# Editing a nanobody against an archaeal ferredoxin

The target was an archaeal ferredoxin: MADENQITQTVNEQSQQSSKKYKIEHDRPNCIGCAACAAVAPDFWTMHEDGKSDIVGCKTRDDEWEELDIEEKNYQVNKEAADSCPVNVIHITNKETGEKII

The starting nanobody, numbered sequentially along its chain, was: QVQLVESGGGLVQAGGSLRLSCAASRYIEDGDVMAWFRRAPGKEREFVAAILWSDGSAYYADSVKGRFTISRDHAKNTVSLQMNSLRPEDTAVYYCAIFVIEVLGSRLKAYAYWGQGTRVTVSA

Predicted structure:
């Protein structure tokens, strides 16, 4: 592991666990396959062969929604992905406060 | 690669109307989605409207629903945004976008192409 990237941070223990302070949810059943999220955030969103997008590394729920906890540093790119969705099926929640950001 | 050119921006009084147009440099395929986004001064870019090229299904941000209409012209490879009942809050640079899916082997890859933007100013 590259400790130099983490040595200067005073909240390393918080960074490991609490840096995943946001949750992305994807209402995949209602995804229309516009590909905007995968185009603007390709490290986190990919297109599946059925024409809908998936969150890279997600957990899929029984209702086919996808979810992933993300680090604070990855919030902005995923917010951009969510903002680009024409049907608003990408949601981001602050896990610490419960605030639904989008 | 797709080049997008927006036109139709300008200065208009509140309550007025403008029609934006966006021309694509090549044929737009049925799997493509065209959209309008806007960026107001000091704010993040936000979604305005999108249209599925295949069947013309249109989607709108809540803030513009009922006032704005997105439409397509297949023959001209253009998308338009009719903006009615304009408000000062609609003041922004408006960007045309196209989202394209390519088949790469067994995978789908998505690309976004953006225009340079056209400025809309709505005075009180």
């Amino acid at each position: 592991m590259a400790d130099e990237n983490q040595i200067t941070q005073t909240v390393n223990e918080q960074s490991q666990q609490s840096s995943k302070k946001y949750k992305i949810e994807h209402d995949r059943p209602n995804c229309i396959g516009c590909a905007a999220c995968a185009a603007v955030a390709p490290d986190f969103w990919t297109m599946h062969e059925d024409g809908k997008s998936d969150i890279v590394g997600c957990k899929t729920r029984d209702d086919e929604w996808e979810e992933l906890d993300i680090e604070e540093k990855n919030y902005q790119v995923n917010k951009e992905a969510a903002d680009s969705c024409p049907v608003n099926v990408i949601h981001i929640t602050n896990k610490e406060t419960g605030e639904k950001i989008i | 690669q797709v080049q997008l050119v927006e036109s139709g921006g300008g200065l208009v009084q509140a309550g007025g109307s403008l029609r934006l147009s966006c021309a694509a440099s090549r044929y737009i395929e049925d799997g493509d989605v065209m959209a309008w986004f806007r960026r107001a001064p000091g704010k993040e870019r936000e979604f305005v409207a999108a249209i599925l090229w295949s069947d013309g299904s249109a989607y709108y941000a809540d803030s513009v629903k009922g006032r704005f209409t997105i439409s397509r012209d297949h023959a001209k490879n253009t998308v338009s945004l009719q903006m009615n009942s304009l408000r000062p809050e609609d003041t922004a640079v408006y960007y045309c976008a196209i989202f394209v899916i390519e088949v790469l082997g067994s995978r789908l890859k998505a690309y976004a192409y953006w225009g340079q933007g056209t400025r809309v100013t709505v005075s009180a």

Every structure and effect on binding described here is a computed prediction, plausible but not measured.

## CDR3 and the strand around target Met47

The first variant, I101V/L108I, edited the nanobody's CDR3 loop, where Ile101 lay against target Ala35 and Met47, and Leu108 also met Met47. The pair was predicted to be advantageous and became the parent sequence for further edits. Val101 only grazed Ala35, while Ile108 kept Met47 and added target Glu49. The reshaped side chains may have fitted better around the methionine, though neither edit could be credited alone.

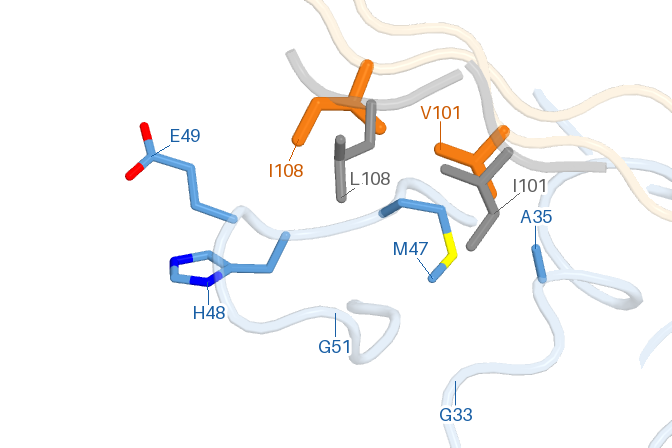
I101V and L108I near target Ala35, Met47 and Glu49, with old side chains in gray, new ones in orange and target residues in blue. Throughout, dashed lines are the polar contacts of just the one model drawn; a bond that most other predictions lack is treated as absent in the text.

V101M/Y111F changed two residues with only faint contacts, Val101 to target Ala35 and Tyr111 to target Ala39. It was predicted to be severely damaging, and the parent sequence stayed. No reliable complex emerged, but the longer methionine may have needed more room than position 101 offered.

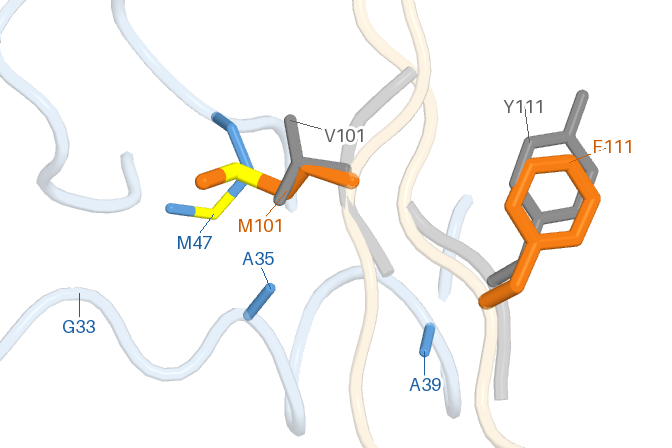
V101M and Y111F beside target Ala35, Ala39 and Met47.

## The target loops at Cys34 and Pro86

Y59F/Y111G removed the hydroxyl from CDR2's Tyr59, which rested on target Ile32, Pro86 and Val87, and the whole side chain from Tyr111, near target Ala39. The predicted damage was large, and the nanobody could not be placed with confidence. Glycine may have loosened CDR3, although the lost hydroxyl could also have mattered.

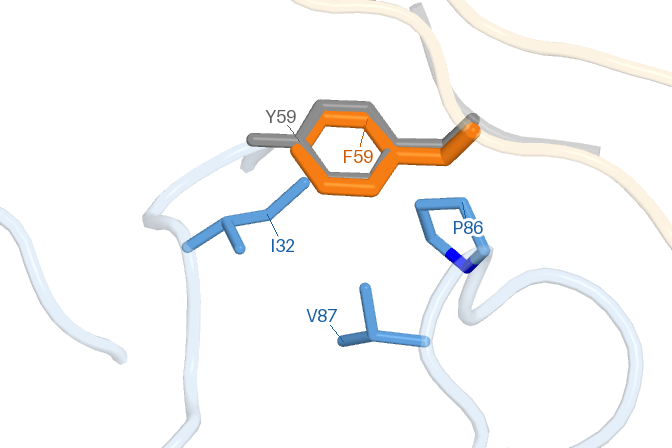
Y59F against target Ile32, Pro86 and Val87.

In V33M/A112V, two small residues grew: Val33 in CDR1, which touched target Cys34, and Ala112, which brushed target Ala39. This too was predicted to be highly damaging. Without a dependable structure, contacts could not explain the loss.

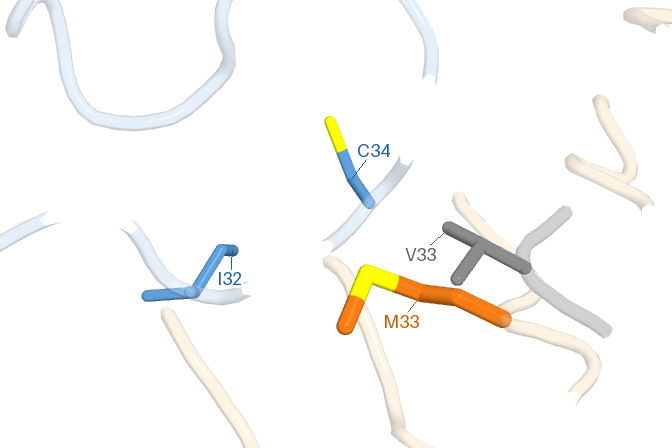
V33M next to target Ile32 and Cys34.

## The surface from target Ile32 to Ala39

F99D/Y111F replaced Phe99, whose ring sat on target Ala36, and trimmed Tyr111 at the edge of target Ala39. It was predicted to be strongly damaging, with no trustworthy binding mode. Burying aspartate's charge against an alanine methyl group would probably be costly, since the methyl offers nothing to replace lost water.

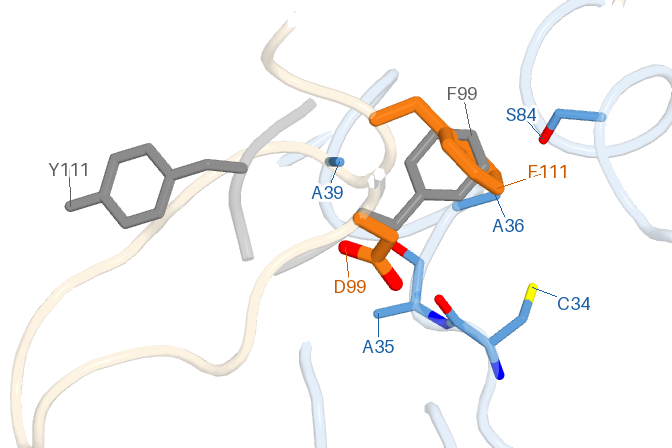
F99D and Y111F laid onto the earlier design's pose, near target Ala35, Ala36 and Ala39.

F99Y/I108L added a hydroxyl to the ring over target Ala36 and restored leucine where Ile108 met target Met47 and Glu49. Heavy damage was again predicted, and the pose was uncertain. Since the starting design had accommodated Leu108, the likelier problem was a polar group on a nonpolar patch.

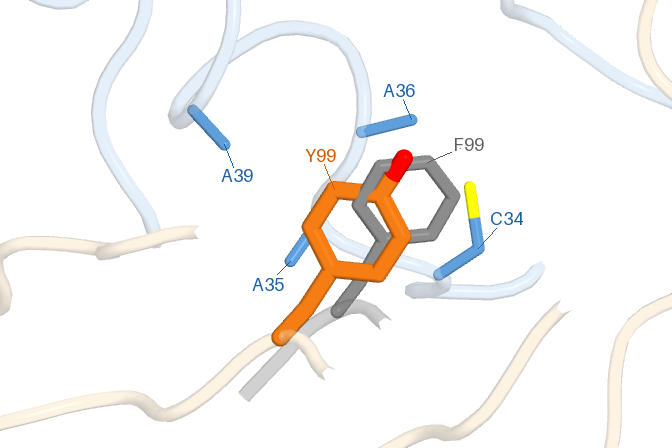
F99Y facing target Cys34, Ala35, Ala36 and Ala39.

V33F/Y111F put a ring in place of Val33, on target Cys34, and removed the hydroxyl from Tyr111, beside target Ala39. This variant was predicted to be advantageous, and both edits entered the parent sequence. Phe33 spread across target Ile32, Gly33 and Cys34, the nanobody's Phe99 gained target Ala35, and Phe111 still only skimmed Ala39. Glycine leaves its backbone exposed to a flat ring, so Phe33 plausibly supplied the benefit, although it was not tested alone.

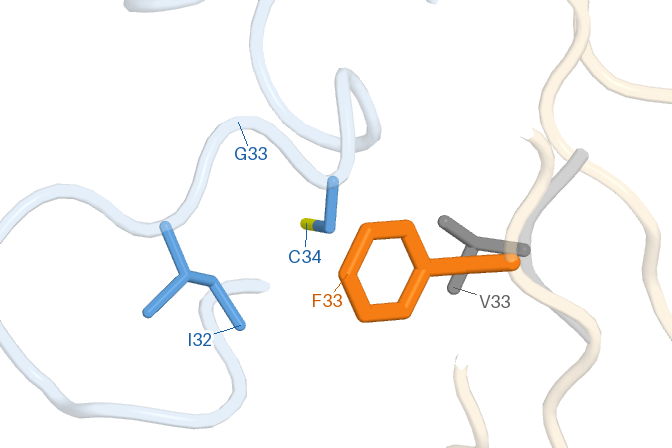
V33F at target Ile32, Gly33 and Cys34.

Next came I108L/A110V. In the new parent sequence, Ile108 touched target Met47, His48 and Glu49, while Ala110 sat against the target's helical Ala38 and Ala39. The edits were predicted to be damaging and were dropped. Leu108 lost Glu49, Val110 added target Ala35 and Met47, and the nanobody's Glu44 came near the similarly charged target Glu80. Valine may have wedged into a tight spot and shifted the nanobody, adding contacts without improving the fit.

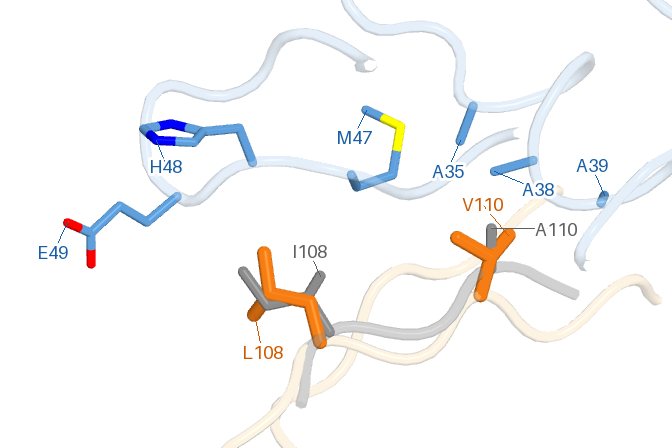
A110V and I108L among target Ala38, Ala39, Met47, His48 and Glu49.

F33V/F111D took the ring off target Ile32, Gly33 and Cys34 and placed an acid where Phe111 skimmed target Ala39. The combination was predicted to be very damaging and yielded no convincing complex. Reduced coverage of the loop and a charge beside a nonpolar helix could both have contributed.

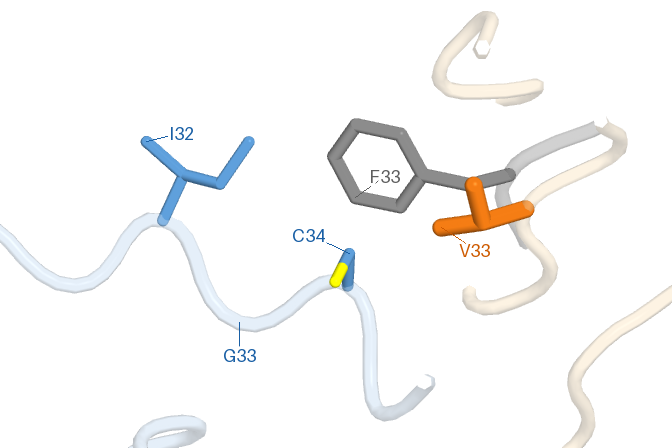
F33V alongside target Ile32, Gly33 and Cys34.

A50Y/F99M enlarged Ala50, a CDR2 contact with target Pro86, and replaced Phe99, then lying on target Ala35 and Ala36. It was predicted to be damaging. Tyr50 kept Pro86, reached target Cys34 and Ala36, and hydrogen-bonded to the backbone of target Ser84, but Met99 held only Ala36. The nanobody's Glu44 again approached target Glu80. Perhaps the gains could not offset losing a rigid ring at 99, or the tyrosine itself crowded the interface.

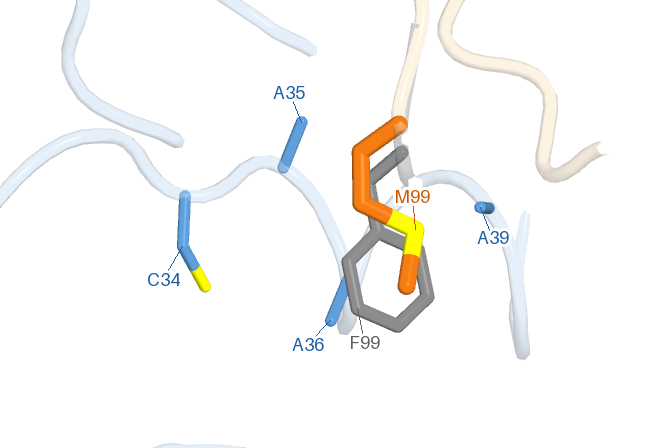
F99M near target Cys34, Ala35 and Ala36.

## CDR3 along the target's alanine-rich helix

A110L/F111I edited adjacent residues, with Ala110 nestled against target Ala38 and Ala39 and Phe111 just reaching Ala39. Severe damage was predicted, leaving no reliable pose to inspect. Leucine was probably too bulky for a space that suited alanine, though losing the neighboring ring may have added to the cost.

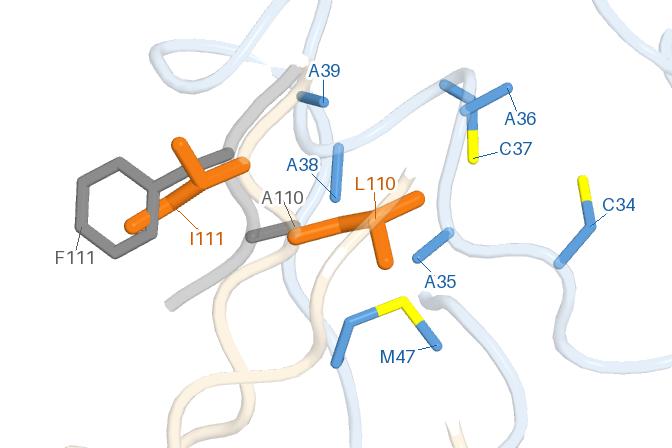
A110L and F111I laid onto the earlier design's pose, by target Ala38, Ala39 and Met47.

F33V/F99Y shrank Phe33, which covered target Ile32 through Cys34, and added a hydroxyl to Phe99, over target Ala35 and Ala36. It was predicted to be highly damaging, and the nanobody's placement was unclear. Both variants carrying Tyr99 had now fared badly, suggesting an unwelcome hydroxyl, although each included a second edit.

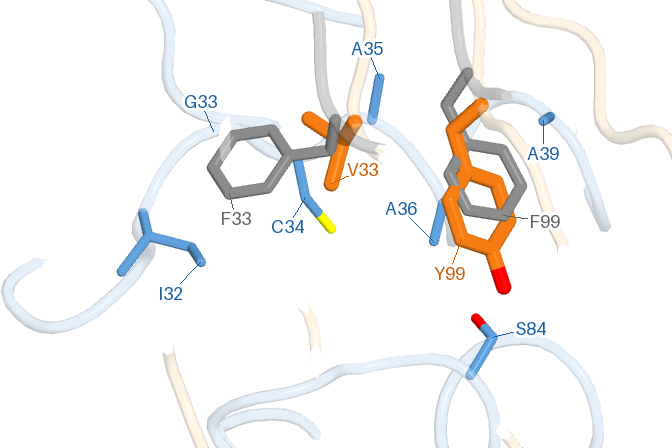
F99Y and F33V with target Ile32 through Ala36.

F99A/F111S removed two CDR3 rings, one on target Ala35 and Ala36 and one at the fringe of target Ala39. The result was predicted to be strongly damaging, with no credible docking. Such small replacements likely left nonpolar surface uncovered and may have deprived the loop of internal support.

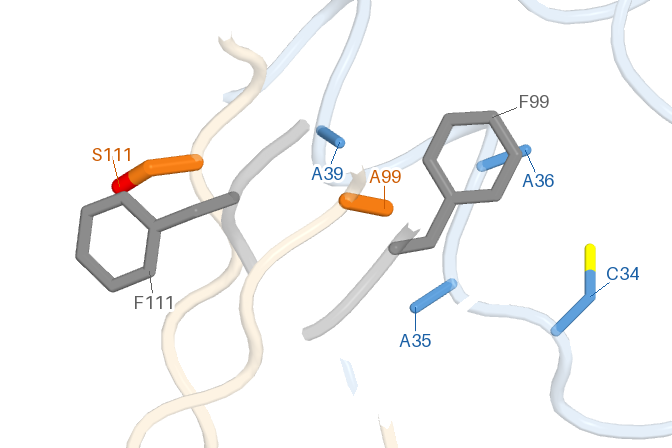
F99A and F111S opposite target Ala35, Ala36 and Ala39.

F99I/V101I put isoleucine in place of both Phe99, on target Ala35 and Ala36, and Val101, which by then leaned on target Met47. The predicted damage was again large, and no dependable complex formed. Both positions had stayed hydrophobic, so shape presumably mattered: a branched chain cannot reproduce the flat face of a ring.

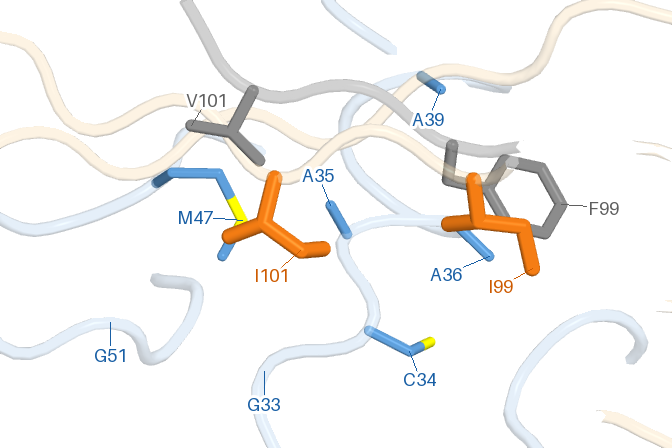
F99I and V101I laid onto the earlier design's pose, near target Ala35, Ala36 and Met47.

A110V/F111D enlarged Ala110, against target Ala38 and Ala39, and swapped the lightly touching Phe111 for an acid. It was predicted to be severely damaging. Val110 again added target Ala35 and Met47, Asp111 made no lasting contact, and the nanobody's Ala50 lost target Pro86. The drop exceeded that of I108L/A110V, hinting that the ring at 111 mattered more than its faint contact implied, perhaps by bracing CDR3.

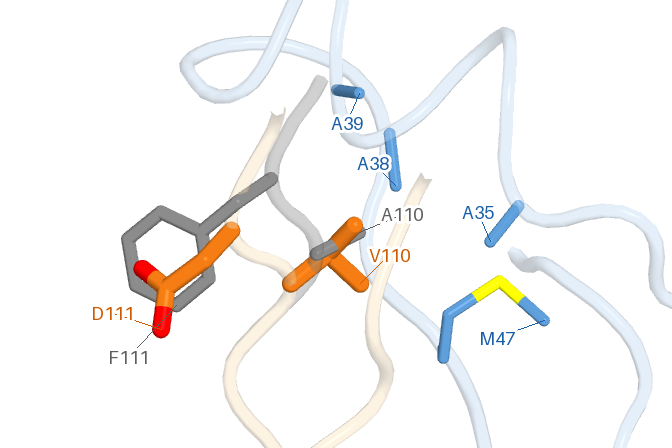
A110V and F111D beside target Ala35, Ala38, Ala39 and Met47.

## CDR2 and the loop at target Ile32

F33V/L52F removed the CDR1 ring from target Ile32, Gly33 and Cys34 and introduced one in CDR2, where Leu52 had no consistent target contact. The exchange was predicted to be advantageous and became the parent sequence. Phe52 took over that same stretch, while Val33 held Cys34. The nanobody's Glu44 regained a salt bridge to target Lys79, although Ala50 lost target Pro86 and Phe99 lost target Ala35. F33V had otherwise appeared only in damaging variants, so this loop seemed to favor an aromatic cover that either position could supply.

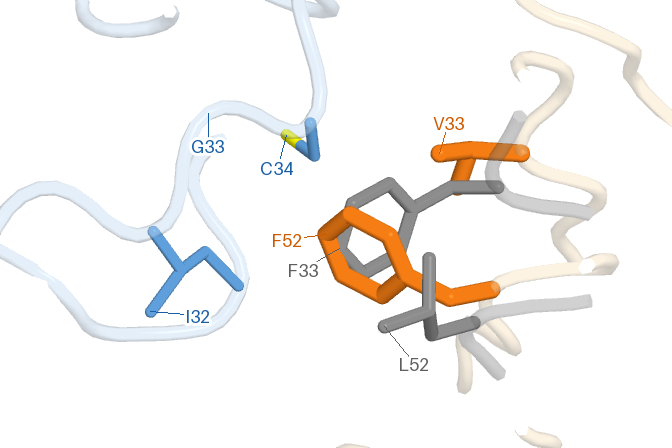
F33V and L52F at target Ile32, Gly33 and Cys34.

Y59W/A110L enlarged Tyr59, on target Ile32, Pro86 and Val87, and Ala110, on target Ala38 and Ala39. It was predicted to be very damaging and was not kept. No reliable pose emerged, as with the earlier Leu110 variant, which fits crowding at the helix, though tryptophan may also have been too large.

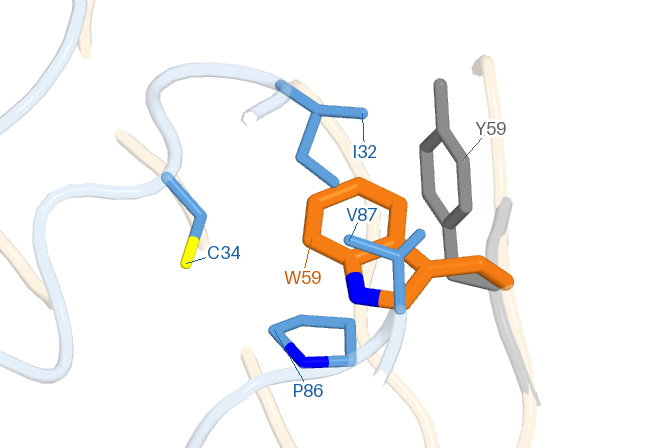
Y59W laid onto the earlier design's pose, near target Ile32, Pro86 and Val87.

## The whole interface

The best design was the F33V/L52F variant, which differed from the start by L52F/I101V/L108I/Y111F. It was predicted to be far better than the starting nanobody, with a confidently modelled interface.

Its sequence was: QVQLVESGGGLVQAGGSLRLSCAASRYIEDGDVMAWFRRAPGKEREFVAAIFWSDGSAYYADSVKGRFTISRDHAKNTVSLQMNSLRPEDTAVYYCAIFVVEVLGSRIKAFAYWGQGTRVTVSA

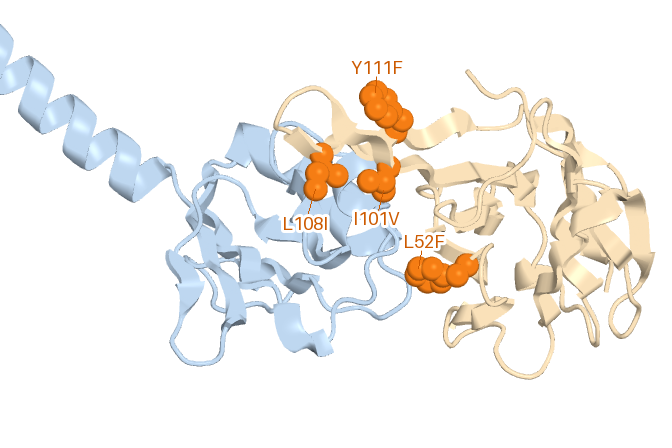
The final complex, with the target in pale blue, the nanobody in pale orange and side chains that differ from the start as orange spheres.

The predictions favored closely fitted nonpolar side chains. Three binder rings covered the target's loops and the adjoining helix: Phe52 on Ile32, Gly33 and Cys34, Tyr59 on Ile32, Pro86 and Val87, and Phe99 on Ala36. Around them, Val33 met target Cys34, tiny Ala110 fitted against target Ala38 and Ala39, and Ile108, introduced with a compact Val101, lay on target Met47 and Glu49. In the unedited framework, Phe37 and Phe47 covered the patch at target Ser84 and Pro86, while Glu44 bonded with target Gln76 and Lys79 despite the nearby negative charge of target Asp83.

Because the edits came in pairs, the lessons for single positions remain inferences. The predictions favored phenylalanine at 99, a ring at 111 and an aromatic side chain over target Gly33. They argued against anything larger than alanine at 110, extra bulk at 101, and acidic side chains facing the target's alanine-rich helix.